A surface made largely of loops poses an awkward chemical problem. This site on bacterial flavodoxin mixes bulky aromatic rings with small polar residues and glycines, and a helical minibinder had to cover the greasy groups while leaving the polar ones with hydrogen-bond partners. All structures and changes in binding described here were computed, not measured in the lab.

Target sequence: MVTLSYKKLMEVLKMEKKILVSYFSCSGVTKNVGHRIASLIEGDEYEIKPKIPYTAADLNWMDKNSRSTIEMKDASSRPEIGDTCTNMDEYDVIFVGFPIWWYVAPTIINTFLESYDFSNKTIVPFCTSGGSGVGKTDSILHQSCNDLVNWKPCKLLKSNMSDQDILNWINSLNI

Starting binder, 65 residues: MVFETFEELMDYLRQYFSEEELEERRDLLERYFKEEPESLSKTVLSKMAQGKARAFLEALDNAPQ

Structure prediction before any mutation:
């Protein structure tokens, strides 16, 4: 029942943990999911915006020379983010959302993770995909942070998930 | 252009995929046909000629959007 799950989440919020919902999005699908999560848990939002926005040509996977293809073939690539979340240190829990690109996170997420000290914070990755797999996303993202980060497993969130399904997932995290 | 309309592309793809598989991906295919019709047409024809219909569908599902 939605009302009971909401009350449990409000009890977590009363424990004064501050929650940030961050996300990278090109088509808007991940942004919409990130906004839904933030609304459900009353978290702050931060959009990870590339300094140079991706164009349709940049996202054209059928072109071997497209920006996204080049970036994803180079695991060390670190696309630049156009701004900074200056109050990151205030948050205890950071959701990090992204579309799946070729079974993993876009490397701009590694840029994001390497831009802050997340020691003793909880990171909750979530992703959107046209496919079904999250692949090696967790292991790759963990490499961008030190061992003091409390990681939750990356969750694939389908567009047909209800608000209750999302709340059930969040409740299961014990954050 | 090999496919003059999006409907022609979809009719061609029905030789390889179910209606359900195509309907799930219709909006994305239509966007690519509008934005990058030459790339999409060449890729579709090449993959099907190589017997790689499943690989095309997987790429469509997992590529950047």
């Amino acid at each position: 029942m939605v009302t009971l799950s909401y009350k449990k989440l409000m009890e977590v919020l009363k424990m004064e943990k501050k929650i940030l919902v961050s996300y990278f999005s090109c088509s808007g699908v991940t942004k919409n999911v990130g906004h839904r999560i933030a609304s459900l848990i009353e978290g702050d939002e931060y959009e990870i915006k590339p300094k140079i926005p991706y164009t349709a040509a940049d996202l054209n996977w059928m072109d071997k020379n497209s920006r996204s293809t080049i970036e994803m073939k180079d695991a060390s690539s670190r696309p630049e983010i156009g701004d900074t979340c200056t109050n990151m240190d205030e948050y205890d829990v950071i959701f990090v959302g992204f579309p799946i690109w070729w079974y993993v996170a876009p490397t701009i997420i590694n840029t994001f993770l390497e831009s802050y000290d997340f020691s003793n914070k909880t990171i909750v990755p979530f992703c959107t995909s046209g496919g079904s797999g999250v692949g090696k996303t967790d292991s790759i993202l963990h490499q961008s942070c030190n061992d003091l980060v409390n990681w939750k497993p990356c969750k694939l969130l389908k567009s047909n998930m209800s608000d209750q399904d999302i709340l059930n997932w969040i409740n299961s995290l014990n954050i | 252009m090999v496919f003059e309309t999006f409907e022609e592309l979809m009719d061609y793809l029905r030789q390889y995929f179910s209606e359900e598989e195509l309907e799930e991906r219709r909006d994305l295919l239509e966007r690519y046909f509008k934005e990058e019709p030459e790339s999409l047409s060449k890729t579709v024809l090449s993959k099907m000629a190589q017997g790689k219909a499943r690989a095309f569908l997987e790429a469509l599902d997992n590529a950047p959007q």

In the starting model, binder helices 2 and 3 met the target around Asn60, Trp61 and Met62. Helix 4 and the tail beyond it reached the target's Trp61, Trp101, Trp102, Tyr103, Gly130 and Gly131. Mutations always refer to the binder, and each round began from the running best, initially this design.

## Round 1: positions 43, 56 and 58

If Thr43Ser + Phe56Leu + Glu58Leu were made, binding would probably be severely compromised. Thr43 and Phe56 had rested against the target's Trp61, and Glu58 had hydrogen-bonded to its Tyr103. The variant could not be placed reliably. Trimming two side chains and removing a hydrogen-bond acceptor could each have contributed.

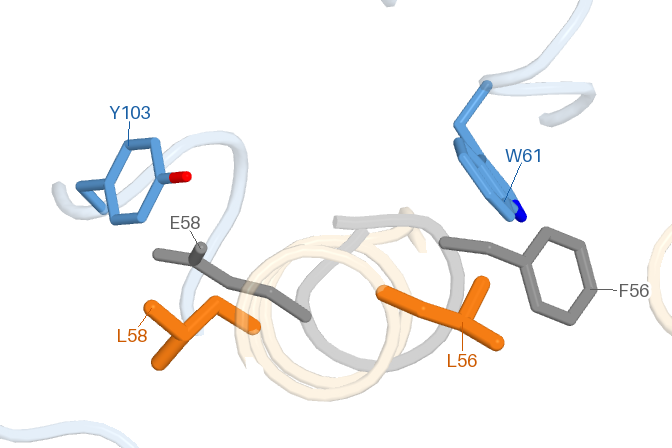
Glu58Leu and Phe56Leu beside target Trp61 and Tyr103, with old side chains gray, new ones orange and target residues blue. The close-ups each come from a single predicted structure, whose polar contacts are dashed; the text counts only contacts that most of the models share.

## Round 2: position 40

Upon Leu40Met, the complex was predicted to form less readily. Leu40, in helix 3, had lain against the target's Met62, whereas the variant had no dependable bound arrangement. Methionine is similarly hydrophobic but unbranched and more flexible, so it may have offered a less defined surface.

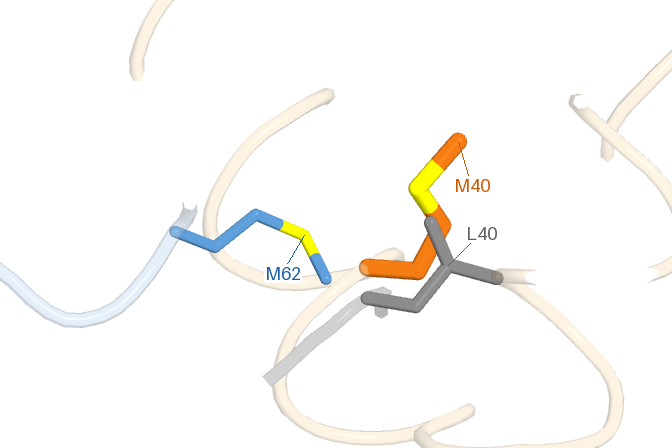
Leu40Met beside target Met62.

## Round 3: position 32

With Tyr32Asn applied, predicted binding was greatly enhanced. In helix 2, the tyrosine had hydrogen-bonded to the target's Trp61 and touched its Met62, and asparagine kept only the bond. The binder's Glu35 now met target Ala56, and Glu36 gained a hydrogen bond to target Asn60, although Thr43 and Pro64 each lost a contact. The shorter side chain may have let helix 2 settle more favorably. This variant became the running best.

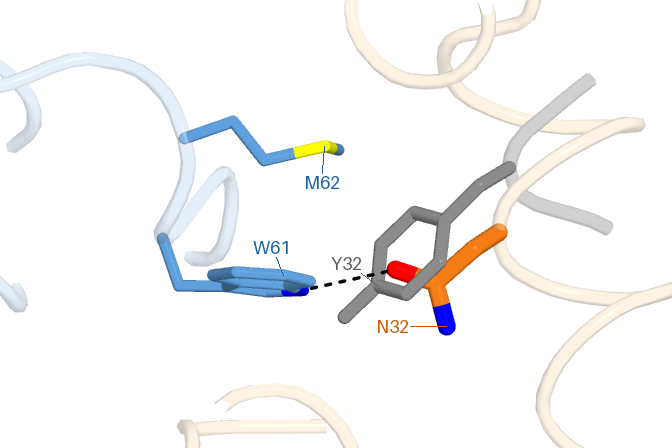
Tyr32Asn beside target Trp61 and Met62.

## Round 4: position 59

Ala59Pro would probably weaken binding drastically. The alanine had nestled against the target's Trp61 and Trp102, and no trustworthy complex emerged with proline. Lacking a backbone NH, proline plausibly distorted helix 4 just where it met both rings.

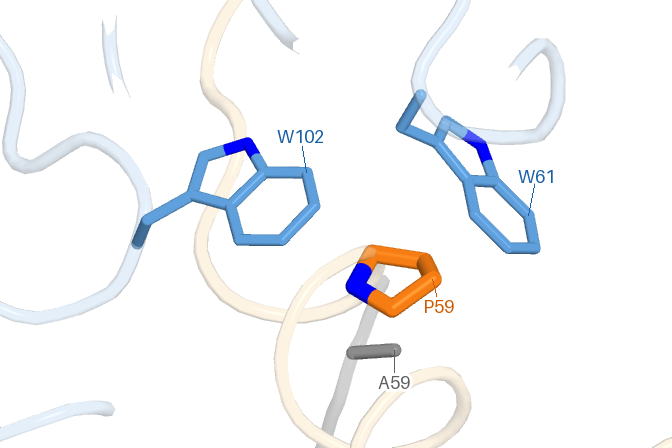
Ala59Pro beside target Trp61 and Trp102.

## Round 5: positions 36, 60 and 61

Upon Glu36Ala + Leu60Ile + Asp61Tyr, the modelled complex formed far less readily. Glu36 had bonded to target Asn60, Leu60 had touched target Trp61, and the backbone of Asp61 had paired with target Gly130 and Gly131. With three contact points altered and the variant's position uncertain, no single cause could be assigned.

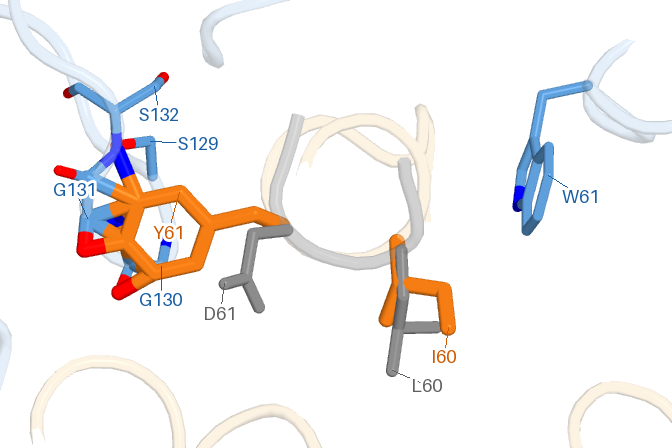
Asp61Tyr and Leu60Ile with target Trp61 and Ser129 through Ser132.

## Round 6: positions 43, 61 and 64

With Thr43Ile + Asp61Thr + Pro64Trp applied, computed binding was sharply reduced. Thr43 had touched target Met62, Asp61 had adjoined the glycine pair, and Pro64 had fitted against target Ser68, Trp101 and Trp102. No reliable binding mode remained. A tryptophan might well overfill the proline's place, but its effect was not isolated.

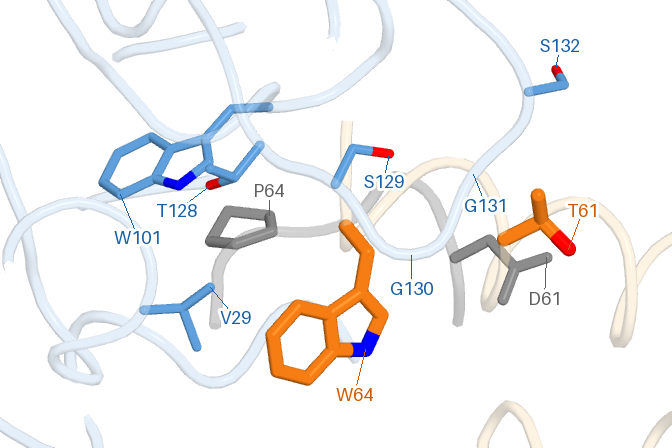
Pro64Trp and Asp61Thr laid onto the earlier design's pose, with target Val29, Trp101 and Thr128 through Ser132.

## Round 7: positions 58, 61 and 65

If Glu58Arg + Asp61Glu + Gln65Arg were made, binding would be expected to suffer badly. Arg58 only grazed the target's Tyr103, losing the glutamate's hydrogen bond, and Glu61 kept the backbone bond to target Gly130 but not to Gly131. Arg65 gained a bond to the backbone of target Ser129, which apparently did not offset these losses.

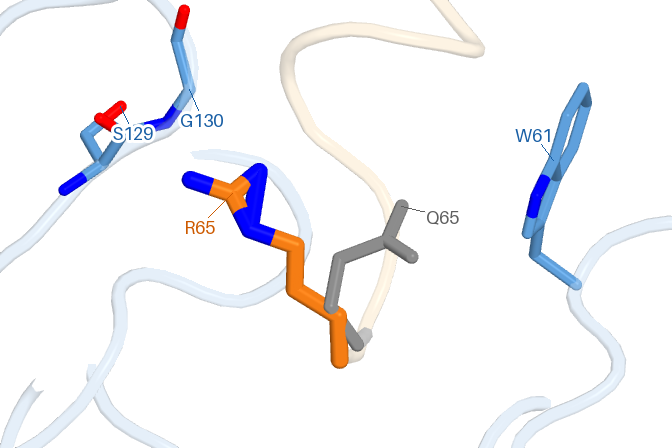
Gln65Arg with target Trp61, Ser129 and Gly130.

## Round 8: positions 35, 36 and 55

Upon Glu35Leu + Glu36Tyr + Ala55Glu, the complex was predicted to form much more readily. In the loop after helix 2, Glu36 had engaged only the target's Asn60. Tyr36 gave up that hydrogen bond, but made one to the backbone of target Ala56 and spread across Ala56, Asn60 and Met62. Leu35 merely brushed target Ala56, and position 55 made no lasting contact before or after. The contacts pointed toward the tyrosine, though this round could not separate the three mutations. All were carried into the new running best.

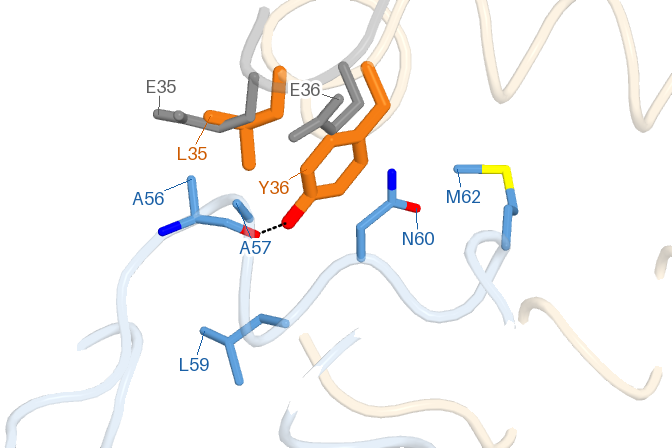
Glu36Tyr and Glu35Leu with target Ala56, Ala57, Leu59, Asn60 and Met62.

## Round 9: position 65

With Gln65Thr applied, predicted binding was reduced. Both versions of the binder's last residue only skimmed the target, including its Ser27 and Trp101. Elsewhere, Thr43 lost its packing against target Met62, and Glu58 against target Tyr103. The faint local contacts did not explain these changes.

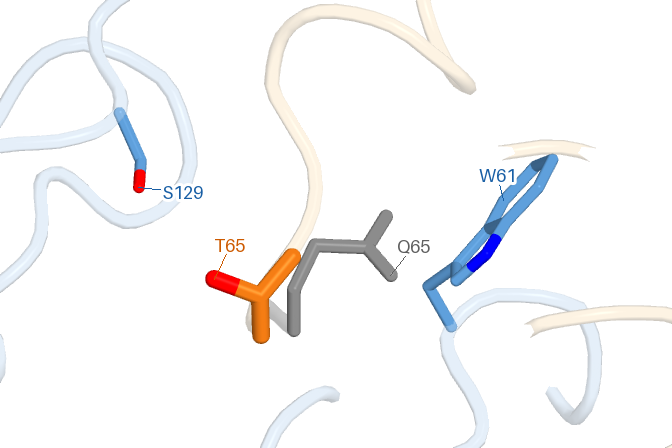
Gln65Thr with target Trp61 and Ser129.

## Round 10: positions 18, 30 and 61

Ser18Thr + Glu30Arg + Asp61Ala would probably leave binding essentially untouched. Positions 18 and 30 stayed clear of the interface. Ala61 retained the backbone bond to target Gly131 and added one to Gly130, while Glu58 lost its packing against target Tyr103. Because position 61 bonded through its main chain, the carboxylate appeared dispensable. The running best was kept.

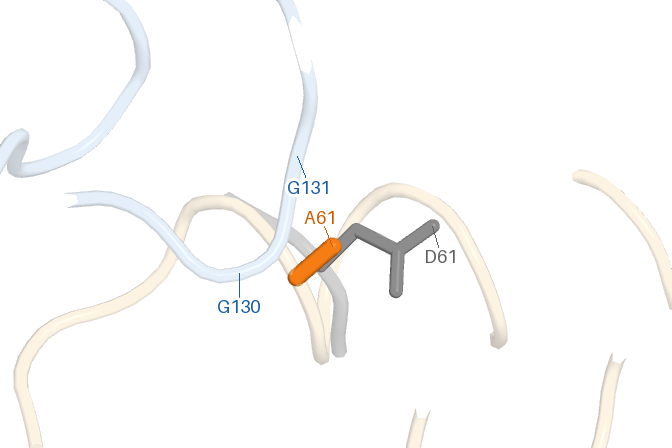
Asp61Ala beside target Gly130 and Gly131.

## Round 11: position 36

Upon Tyr36Asn, the modelled complex formed less readily. Asparagine still touched the target's Asn60, but lost the bond to target Ala56 and the packing on Ala56 and Met62. New contacts from the binder's Arg31 and Leu35 did not compensate. This single mutation supported a role for tyrosine's combination of a broad ring and a far-reaching hydroxyl.

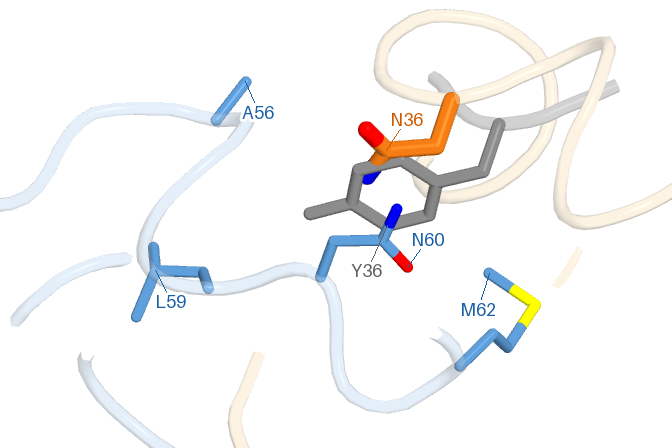
Tyr36Asn with target Ala56, Leu59, Asn60 and Met62.

## Round 12: position 58

With Glu58Gln applied, computed binding was maintained. Glutamine reproduced both the hydrogen bond and the packing against the target's Tyr103, suggesting that length and polarity mattered more than charge. It offered no clear gain, so glutamate stayed.

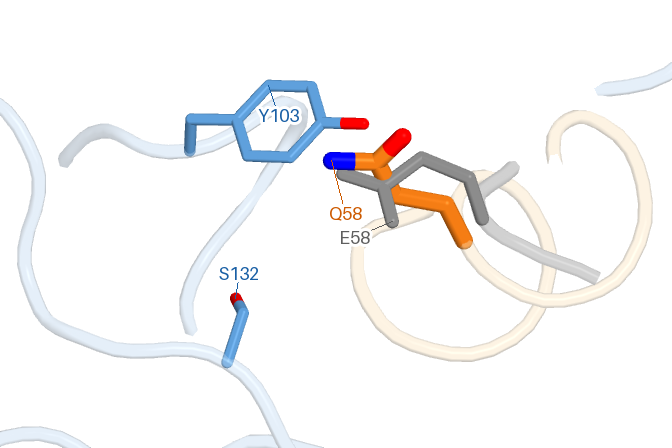
Glu58Gln with target Tyr103 and Ser132.

## Round 13: positions 23, 36 and 60

If Glu23Asn + Tyr36Asn + Leu60Pro were made, binding would probably be heavily compromised. Glu23 had lain outside the interface, Tyr36 had spanned three target residues, and Leu60 had leaned on target Trp61. The variant found no convincing placement. Since Tyr36Asn alone had cost less, a proline disrupting helix 4 was a likely further burden.

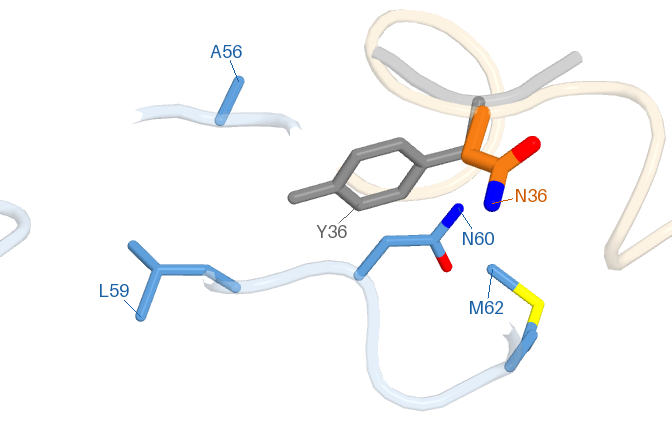
Tyr36Asn laid onto the earlier design's pose, with target Ala56, Leu59, Asn60 and Met62.

## Round 14: position 56

Upon Phe56Trp, the complex was predicted to form less readily. Either ring, projecting from helix 4, contacted the target's Trp61, but with tryptophan the binder's Thr43 lost touch with target Met62. The larger ring gained no new partner and may have nudged helix 3 away.

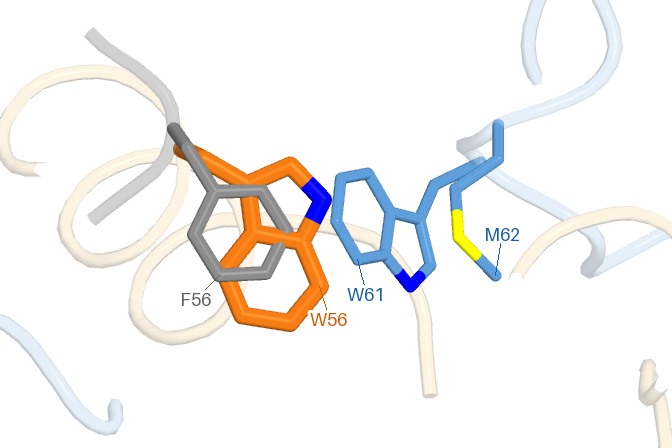
Phe56Trp beside target Trp61 and Met62.

## Round 15: position 60

With Leu60Phe applied, predicted binding fell steeply. Leucine had sat firmly against the target's Trp61, whereas phenylalanine scarcely reached it. The binder's Tyr36 and Leu40 also left target Met62, and Ser39 lost its hydrogen bond to target Asn60. New contacts arose from Arg25, Arg31 and Leu35, suggesting that the rigid ring had shifted the binder into a poorer fit.

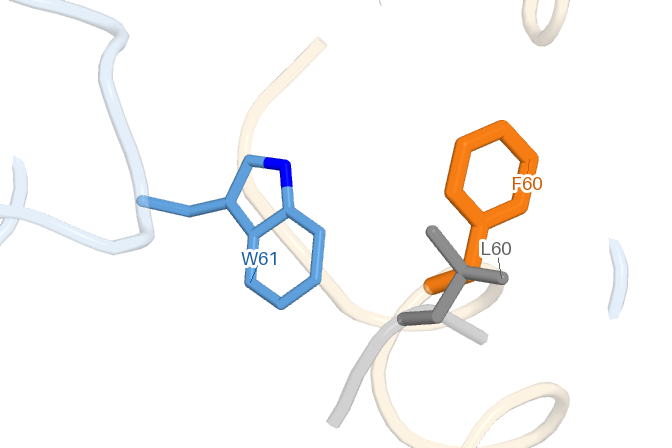
Leu60Phe beside target Trp61.

## Round 16: position 64

Pro64Leu would be expected to compromise binding severely. Leucine kept the proline's contact with target Trp101, but traded target Ser68 and Trp102 for Leu59. The binder's Ala59 and Ala63 also left target Trp102, and Asn62 lost its backbone bond to that residue. Despite a few gains elsewhere, four contacts with one tryptophan had gone, so the compact, rigid proline had probably held the tail in register.

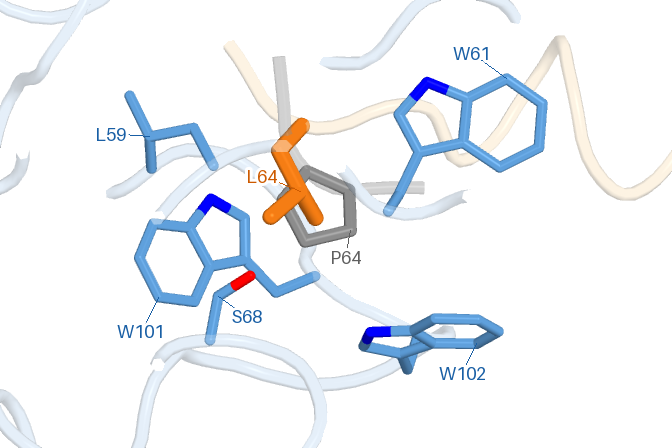
Pro64Leu with target Leu59, Trp61, Ser68, Trp101 and Trp102.

## Round 17: position 40

Upon Leu40Trp, the modelled complex formed less readily. Tryptophan kept the leucine's contact with target Met62 and also reached target Trp61, while the binder's Asp61 gained contacts with target Ser129 and Gly131. These additions did not account for the decline, although strain from the bulky indole was one possibility.

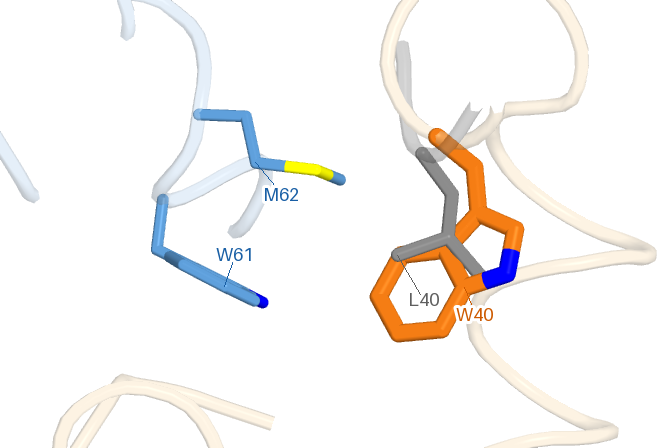
Leu40Trp beside target Trp61 and Met62.

## Round 18: position 32

With Asn32Ser applied, computed binding was reduced. Serine still hydrogen-bonded to the target's Trp61, but the binder's tail rearranged, with Ala63 leaving target Trp102 and Asn62 packing there instead. Tyrosine, asparagine and serine had all made the bond to Trp61, so asparagine's advantage presumably lay in its intermediate reach or its geometry.

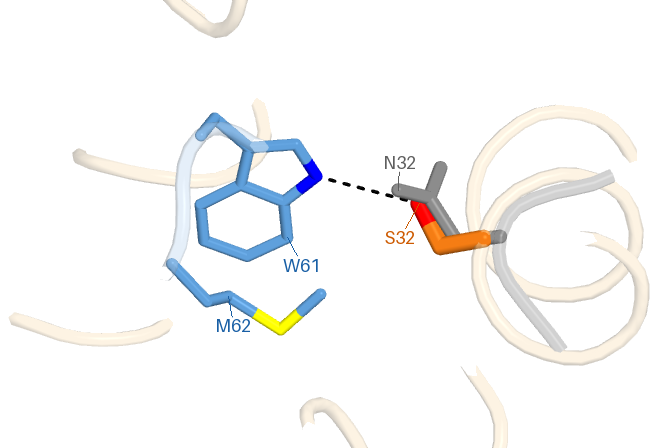
Asn32Ser beside target Trp61 and Met62.

## Round 19: position 40

If Leu40Phe were made, binding would probably be little changed. Phenylalanine touched target Trp61 as well as Met62, and the binder's Asp61 gained a bond to target Ser129. However, Phe56 and Leu60 withdrew from target Trp61, and Ser39 lost its bond to target Asn60. Gains and losses seemed to cancel, and leucine was retained.

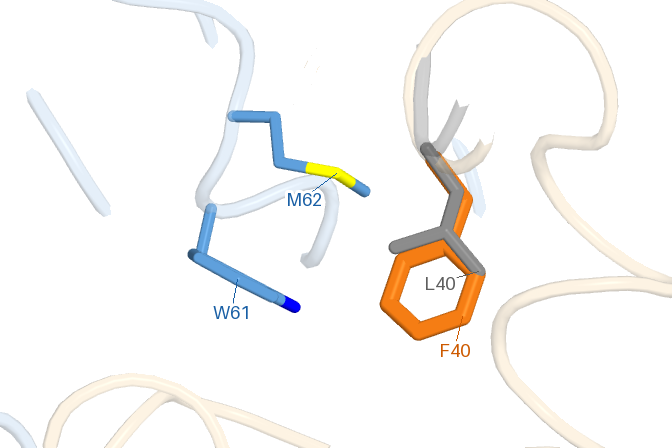
Leu40Phe beside target Trp61 and Met62.

## The resulting design

The overall best came from round 8 and carried Tyr32Asn + Glu35Leu + Glu36Tyr + Ala55Glu. Its interface was modelled with confidence, and it was predicted to bind far better than the starting design.

Final sequence: MVFETFEELMDYLRQYFSEEELEERRDLLERNFKLYPESLSKTVLSKMAQGKAREFLEALDNAPQ

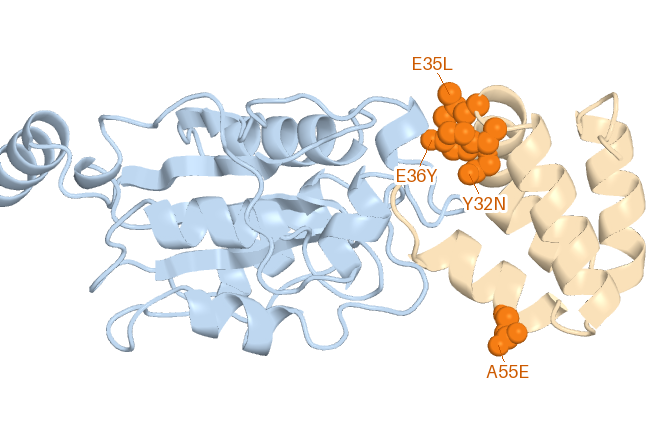
The whole final complex, with the target pale blue, the binder pale orange and side chains that differ from the start as orange spheres.

Around the target's Trp61 and Met62, the predictions favored a closely fitted set of binder side chains. Asn32 supplied a hydrogen bond to Trp61, while Phe56 and Leu60 provided nonpolar packing. Tyr36 bridged the target's Ala56, Asn60 and Met62, supported by Ser39, Thr43 and either leucine or phenylalanine at position 40.

Against the target's Trp102, they favored compact residues: Ala59, Ala63 and especially Pro64. The target's Tyr103 suited a polar partner at binder position 58, either glutamate or glutamine. Binder positions 61 and 62 contributed backbone bonds to target Gly131 and Trp102, with Asn62 also bonding to target Ser132. Aspartate or alanine served at 61, and glutamine was preferred to threonine at 65.

The predictions argued against proline within helix 4, against replacing Pro64 or shortening Tyr36, and against tyrosine or serine at 32. They also disfavored methionine or tryptophan at 40, tryptophan at 56 and phenylalanine at 60. On this aromatic surface, they favored side chains that fitted without displacing their neighbors over those that simply added bulk.